# Substitutions in an antibody Fv directed at a plant serine/threonine-protein phosphatase

Target, a flowering-plant (Mesangiospermae) serine/threonine-protein phosphatase, possibly a single domain: MKKIFGAKKSKDAIQDATSQINKRGESVDEKIKAMDEELERYKEQIRKARPGPSQEAIKARALRLLKHRRLYEEQRNMLKDAKQAMSAMKAANKEMSSRG

Starting Fv: VH: QVQLLESGGKLVKPGGSLRLSCAASGFTFSKHDMIWIRQAPGKGLEWISYILRDGWIMIYADSLMGRFTISRDNAKNSLYLQMNSLRTEDTAVYYCARGLDVPVSPLILEEITDHWGQGTLVTVSS VL: DIVMTQSPLSLPVTPGEPASISCRSSQSLLDDDGVNNLEWYLQKPGQSPQLLIYLASNRASGVPDRFSGSGSGTDFTLKISRVEAEDAGVYYCMQTEHFPYTFGGGTKVEIK

Modelled complex:
Amino acid sequence: MKKIFGAKKSKDAIQDATSQINKRGESVDEKIKAMDEELERYKEQIRKARPGPSQEAIKARALRLLKHRRLYEEQRNMLKDAKQAMSAMKAANKEMSSRG
Amino acid sequence: QVQLLESGGKLVKPGGSLRLSCAASGFTFSKHDMIWIRQAPGKGLEWISYILRDGWIMIYADSLMGRFTISRDNAKNSLYLQMNSLRTEDTAVYYCARGLDVPVSPLILEEITDHWGQGTLVTVSS
Amino acid sequence: DIVMTQSPLSLPVTPGEPASISCRSSQSLLDDDGVNNLEWYLQKPGQSPQLLIYLASNRASGVPDRFSGSGSGTDFTLKISRVEAEDAGVYYCMQTEHFPYTFGGGTKVEIK
């Protein structure tokens, strides 16, 4: 997969890259939101459960989900950096056009 | 360099309580999940407890449920183990250990236990 | 709980000879990402454990290349190609696929 979709690393081309960054970002944001909603349900289950093996099993499932969320958060950070780079390129192009 | 230094181990009577500390240095403590492991004299290793880097989730071995409490203070770079209702079988060297996120691929992040402290001895005896 | 079974329990070795240690788990340690959640540790006499191998086959930083790990699922092996005197100690495997994390019973490597 390209850097934007495969997590690891360009055209007129800026428009195409920006579109792919935005599409991937929306997908990642949706997954994080879904995981956060599920984590809130786990928090409530843990709060209501009596201490014991049952509560520990719920915690283990919540932890697994949280670690999976860490991966998506890293992807979101990478996409934010890419989006900032595209914005800087657009601003530079506009400045050169108005001077010239 | 990563350093973990346990303290607080001593002789206590059965039924007593004891709080162990683990001082961390040489890394950003708040970015690492933490673990307690123990080793009874002449015996193997036993995982005890796990705490997330933000302290939200704490997980315990079944044999210790209700008697031990793990906690952390990220502002003080410290991990704690509160041990209550101590029994002679809790006699052990107690180690703290650090979790480390390791990238396996661009799409896979795993956590390993990469560094252990030197241990502190708890003896539970009448 | 996942039971981790190590063999042999004791392994006397002459310096320069190879050594092989087995670790078997009662359940698969292969996760959904295709990664085996198995670590190997060495506890030298009078010291705390130190990480040798993580994720079944990766050497930890500073670990000599005479150490290698292999295996998948439920069967894992730690090999030392040429044992040195400093390799004496107790070797443990640990699984981190399911809570509670569990260790093997240990293999004591003695240098003769």

The site was helical, with hydrophobic L39, A62, L63 and L66 lying among basic K43, K59, K67 and R70. Binder residues carry the prefix H: (heavy) or L: (light), target residues carry none, and numbering is sequential along each chain. All structures and binding effects described here were computed, not measured. Each round was built on and compared with the baseline, the best design up to then.

## Round 1: H:P106F

H:P106F replaced a CDR-H3 proline that grazed L71. Predicted binding was essentially unchanged. The phenylalanine reached M78, and H:D101 formed a salt bridge with R70, neither bringing a net benefit.

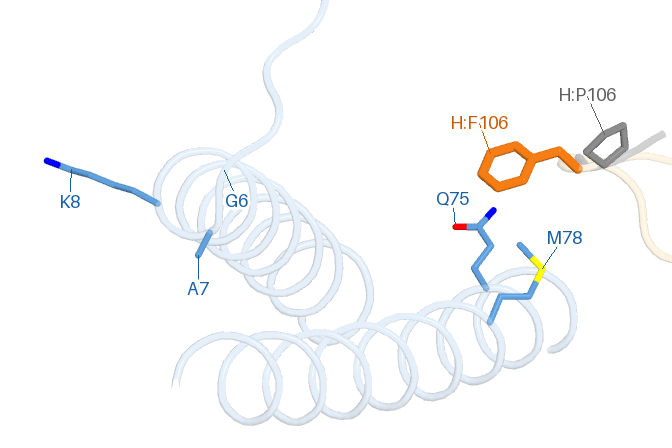
H:P106F near Q75 and M78, with the old side chain gray, the new one orange and target residues blue. The close-ups each come from a single predicted structure, whose polar contacts are dashed; a bond that most other predictions lack is treated as absent in the text.

## Round 2: H:D33E

H:D33E lengthened the CDR-H1 acid paired with R70. The prediction held level. Glutamate kept the salt bridge, although H:I57 lost A62, suggesting that charge mattered more here than reach.

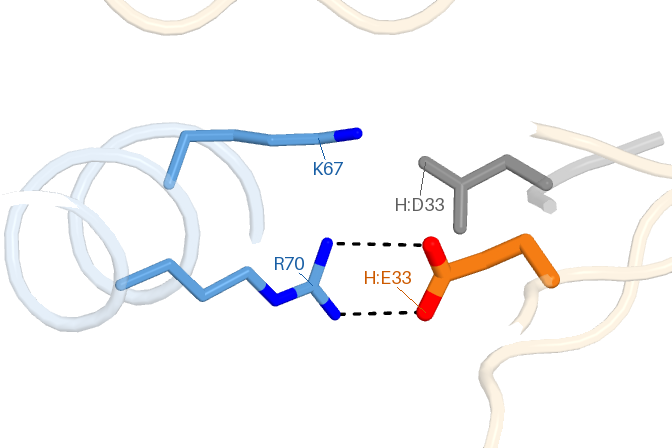
H:D33E with K67 and R70.

## Round 3: H:I57E

In CDR-H2, H:I57E replaced an isoleucine lying against K59, A62 and L63. This variant was predicted to bind more weakly. It could not be placed reliably; a carboxylate probably suited the nonpolar surface poorly, despite the neighbouring lysine.

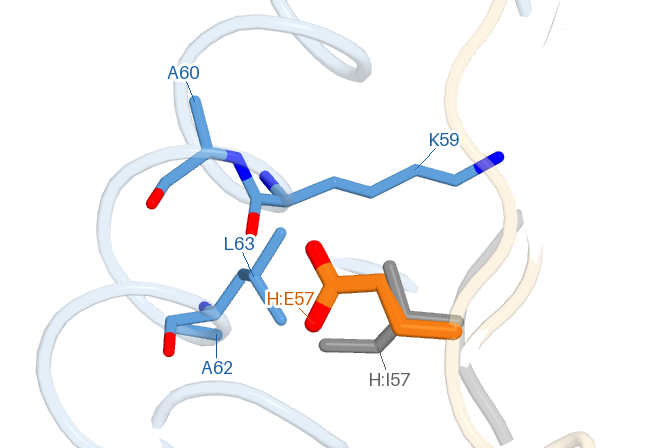
H:I57E laid onto the baseline pose, with K59, A62 and L63.

## Round 4: H:Y50R

H:Y50R exchanged a CDR-H2 tyrosine resting on L63 for arginine. Predicted binding barely moved. The arginine approached the like-charged R70, and H:W56 lost L66 and H:I57 lost A62, but a new salt bridge from H:E110 to K67 may have compensated.

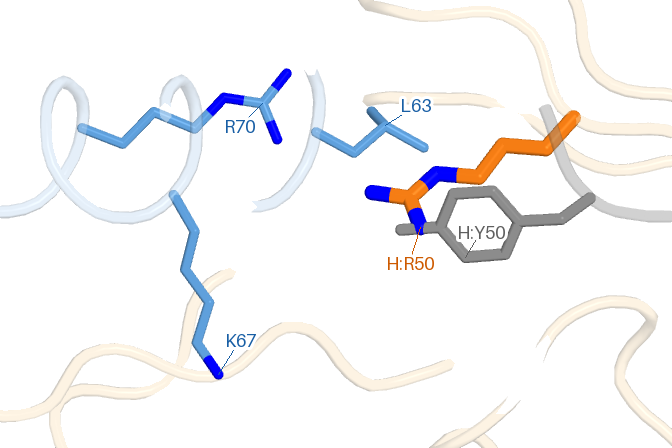
H:Y50R with L63, K67 and R70.

## Round 5: L:E97D

L:E97D shortened a CDR-L3 acid that had no lasting target contact. The model found no appreciable difference. Aspartate likewise stayed clear of the target.

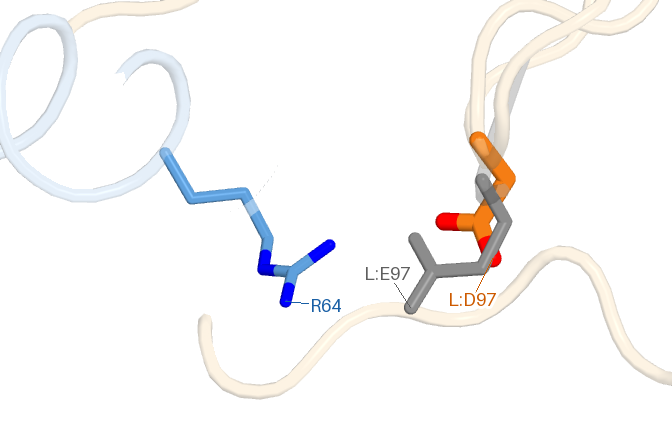
L:E97D with R64.

## Round 6: H:L107E

H:L107E put an acid in place of a CDR-H3 leucine that brushed L71 and Q75. The result was a predicted loss. No dependable pose emerged, and such light contacts hardly explain why, though charge beside L71 may have been unfavourable.

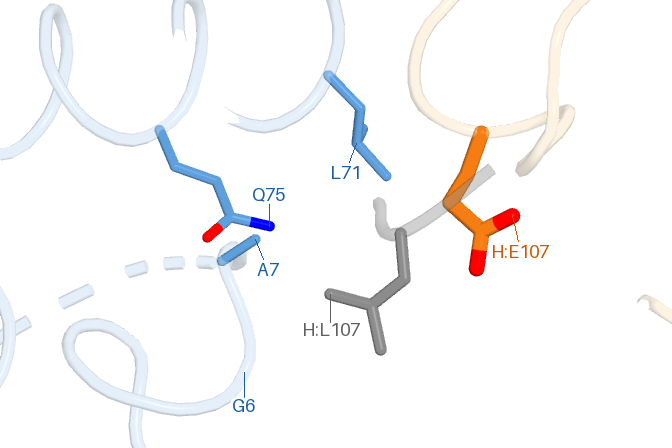
H:L107E laid onto the baseline pose, with L71 and Q75.

## Round 7: H:Y50E

H:Y50E made the tyrosine against L63 acidic. By the model, the variant was far less likely to bind. Its pose was uncertain. Since arginine had been tolerated, the problem was probably negative charge, perhaps too near the binder's own acids.

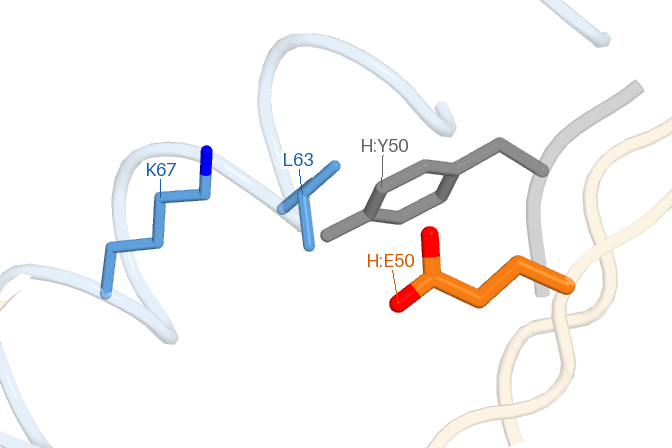
H:Y50E with L63 and K67.

## Round 8: H:Y50L

H:Y50L substituted leucine for the same tyrosine on L63. Predicted binding was comparable to the baseline. Leucine made no persistent target contact, implying that the ring was dispensable and that its removal alone did not explain the glutamate result.

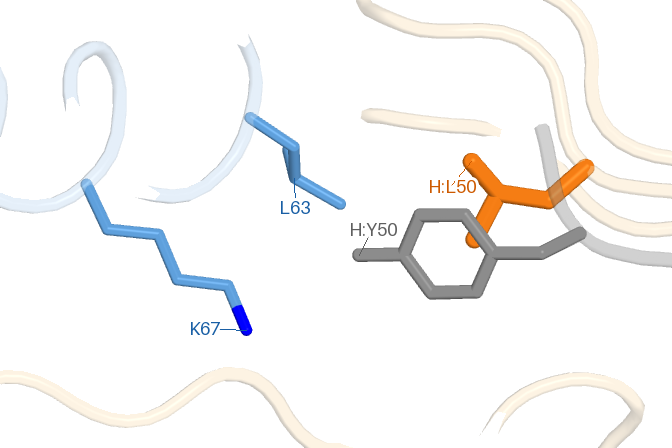
H:Y50L with L63 and K67.

## Round 9: H:L107H, H:I108D and L:Y101L

This round combined H:L107H, H:I108D and L:Y101L. The original residues made glancing contacts: H:L107 with L71 and Q75, H:I108 with L71, and L:Y101 with K67. Predicted binding was much weaker. The model settled on no reliable complex. Polar residues facing L71 were a plausible cause, but no substitution could be blamed individually.

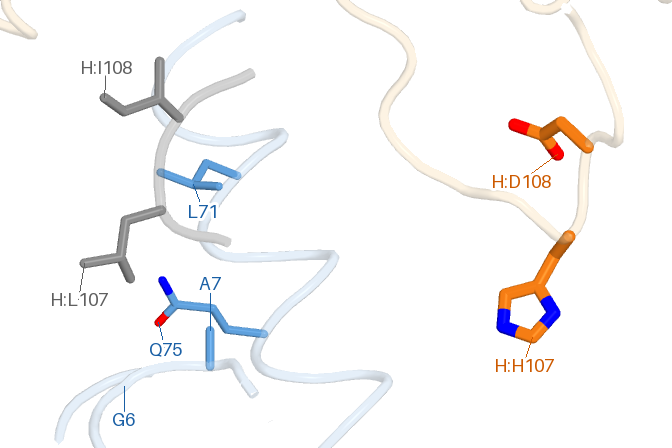
H:L107H and H:I108D laid onto the baseline pose, with L71 and Q75.

## Round 10: H:Y50D, H:R53Y and H:W56F

H:Y50D, H:R53Y and H:W56F altered CDR-H2 together. H:Y50 had touched L63, H:R53 had lain against R70 despite their like charges, and H:W56 had spanned L39, K43, A62 and L66. A large predicted loss followed. The pose became unreliable. The acid at heavy position 50 echoed round 7, although shrinking the tryptophan or removing the arginine could also have contributed.

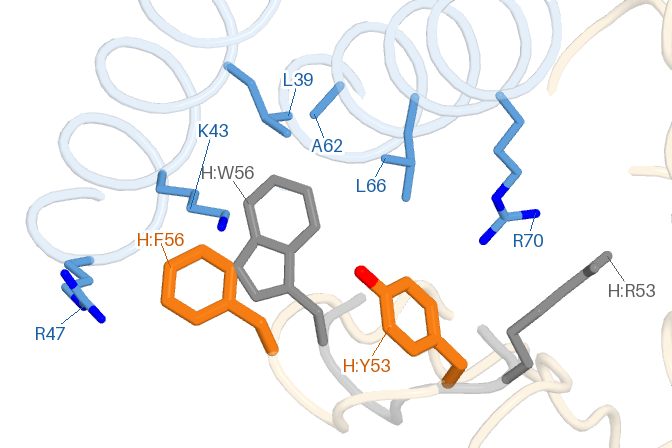
H:W56F and H:R53Y with L39, K43, L66 and R70.

## Round 11: H:P103K

H:P103K introduced lysine at a CDR-H3 proline with no stable target contact. The variant was predicted to bind more tightly and became the baseline. The lysine lay along E74 and formed a salt bridge with it, while H:D101 paired with R70. An idle position had apparently found a complementary charge on this largely basic surface.

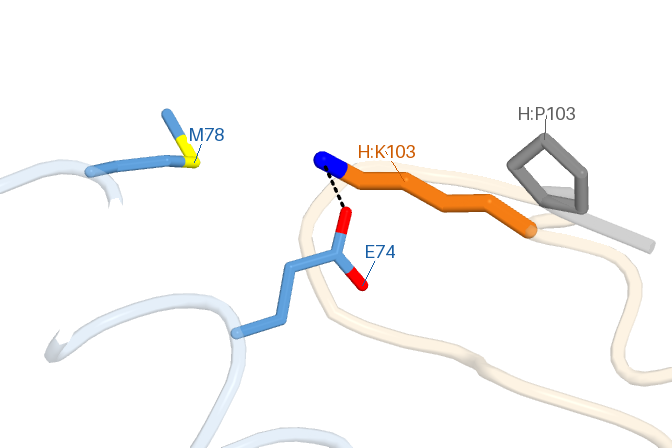
H:P103K with E74 and M78.

## Round 12: H:I57M

H:I57M offered a more flexible hydrophobic side chain where isoleucine met K59, A62 and L63. The predicted effect was neutral. Methionine kept K59 and L63 but not A62, and the H:D101 bridge to R70 lapsed. Set beside round 3, this suggested that nonpolar character mattered more than exact shape.

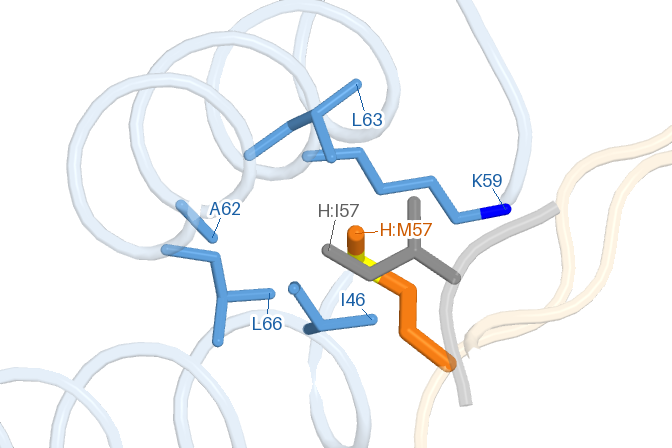
H:I57M with K59, A62 and L63.

## Round 13: H:I59F

H:I59F enlarged a CDR-H2 isoleucine that leaned on K59. Predicted binding was stronger, and the substitution was carried forward. The ring covered K59, A60 and L63, probably burying more nonpolar surface. Elsewhere, H:Y50 hydrogen-bonded to K67, H:L52 met L63 and H:R53 paired with E73. The gain came despite H:L109 leaving R70 and the loss of the salt bridges from H:K103 to E74 and H:E111 to K67.

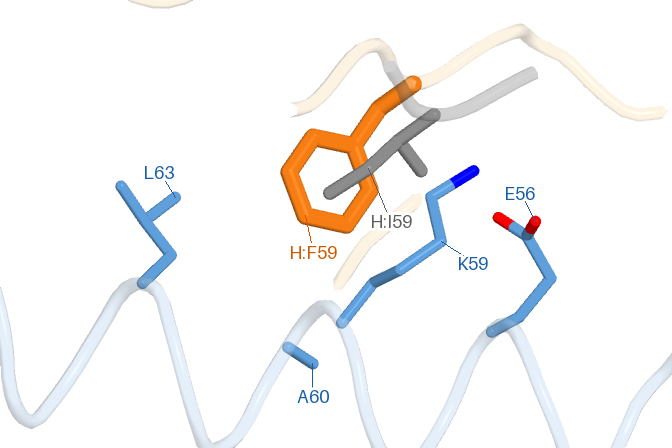
H:I59F with K59, A60 and L63.

## Round 14: H:Y50H

H:Y50H replaced the tyrosine, now hydrogen-bonded to K67, with histidine. Binding was predicted to stay about the same. Histidine held no consistent contact, and neighbours traded partners: H:K103 met E74 and H:L109 met R70 and L71, while H:R53 left E73 and H:V104 left R70 and E74. The tyrosine again appeared dispensable.

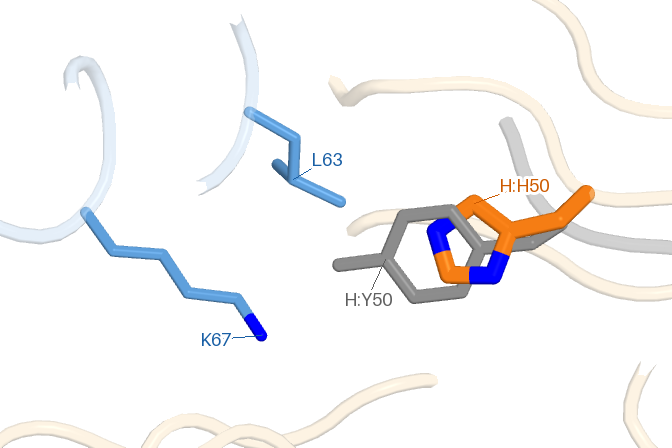
H:Y50H with L63 and K67.

## Round 15: H:E111T

H:E111T removed a CDR-H3 glutamate that no longer engaged the target steadily. This gave a predicted gain and a new baseline. Threonine hydrogen-bonded to K67 in place of H:Y50. H:K103 regained its E74 bridge and H:L109 settled against R70 and L71, while H:R53 left E73 and H:V104 left R70. A short, neutral hydroxyl side chain may have fitted beside K67 better than an acid with no target partner.

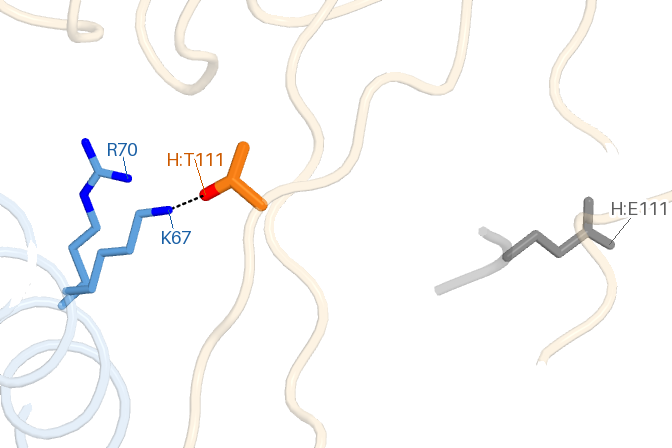
H:E111T with K67 and R70, the previous binder laid onto the new pose.

## Round 16: H:L107F

H:L107F enlarged the leucine, which now skimmed H68 and L71. Predicted binding neither rose nor fell appreciably. Phenylalanine touched the same residues just as lightly, so this position seemed to accept hydrophobic bulk without using it.

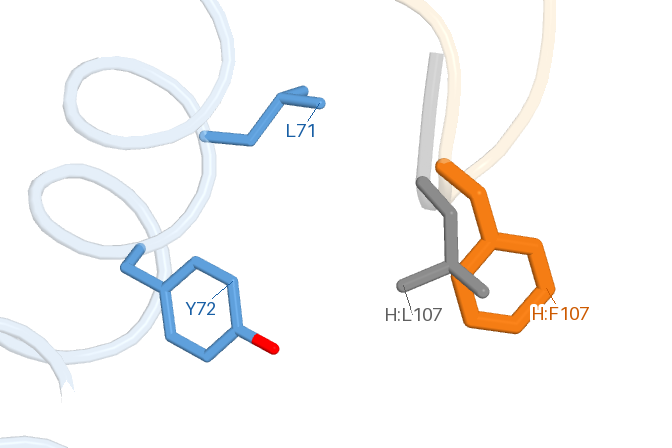
H:L107F with L71 and Y72.

## Round 17: H:F59V

H:F59V shrank the residue covering K59, A60 and L63. The variant was predicted to bind far more weakly. Valine only grazed E56 and K59, and a new contact between H:I57 and A62 did not compensate. Together with round 13, this pointed to a need for enough bulk to reach A60 and L63.

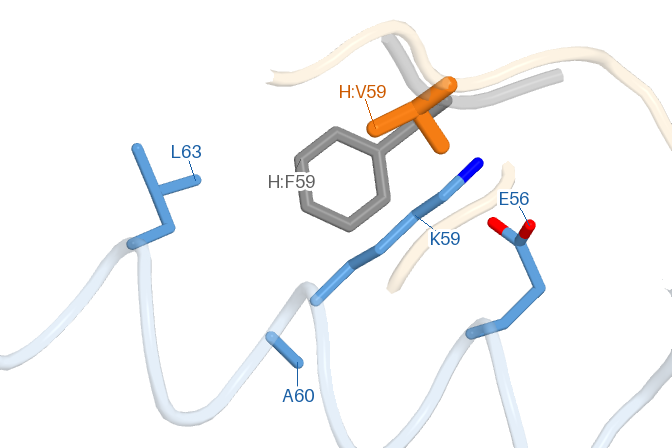
H:F59V with E56, K59, A60 and L63.

## Round 18: H:L52I, H:P106E and L:E97L

H:L52I, H:P106E and L:E97L were introduced together. H:L52 had contacted L63 and L66, H:P106 had brushed L71 and Q75, and L:E97 had no regular partner on the target. By the model, the combination was more likely to bind, and it was retained. H:I52 kept only L66, while H:I57 gained A62 and L63 and H:W56 reached I46. H:E106 remained marginal and L:L97 stayed out of contact. Repacking of CDR-H2 may explain the gain, but no substitution was tested alone.

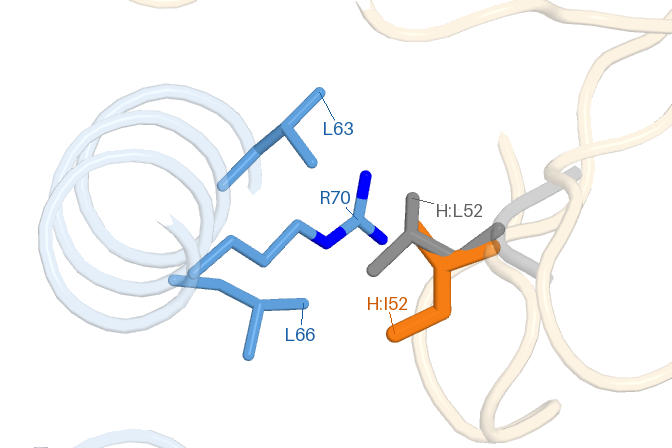
H:L52I with L63, L66 and R70.

## The resulting design

The best design overall carried H:L52I, H:I59F, H:P103K, H:P106E, H:E111T and L:E97L. Its predicted binding was much stronger than that of the starting Fv, and its interface was modelled with confidence.

Final Fv: VH: QVQLLESGGKLVKPGGSLRLSCAASGFTFSKHDMIWIRQAPGKGLEWISYIIRDGWIMFYADSLMGRFTISRDNAKNSLYLQMNSLRTEDTAVYYCARGLDVKVSELILETITDHWGQGTLVTVSS VL: DIVMTQSPLSLPVTPGEPASISCRSSQSLLDDDGVNNLEWYLQKPGQSPQLLIYLASNRASGVPDRFSGSGSGTDFTLKISRVEAEDAGVYYCMQTLHFPYTFGGGTKVEIK

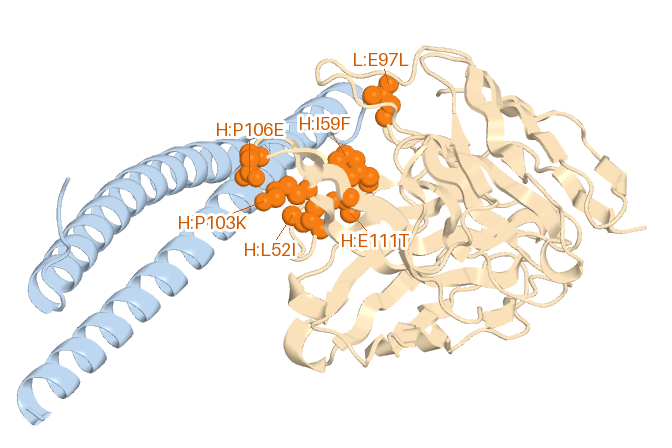
The final complex, with the target pale blue, the binder pale orange and side chains differing from the start shown as orange spheres.

## What the target asks of a binder

The predictions favoured broad hydrophobic coverage by CDR-H2. The clearest preference was for a large residue at heavy position 59, where phenylalanine spanned K59, A60 and L63. Isoleucine or methionine suited heavy position 57. H:W56 covered L39, K43 and I46, H:I52 met L66, L:F99 met L63, and the H:M58 backbone hydrogen-bonded to K59, although these contributions were not tested individually.

Further along the helix, the model favoured polar groups with specific partners: lysine at heavy position 103 for E74, and threonine at 111 for K67. The acids H:D33 and H:D101 paired with R70, which also lay against H:R53, while H:L109 stretched across K67, R70 and L71.

The predictions argued against a small residue at heavy position 59 and against acids at heavy positions 50, 57 and 107. Although the site was rich in lysine and arginine, adding negative charge never gave a predicted gain on its own, and it was costly where it replaced a residue facing L63 or L71 at those three positions.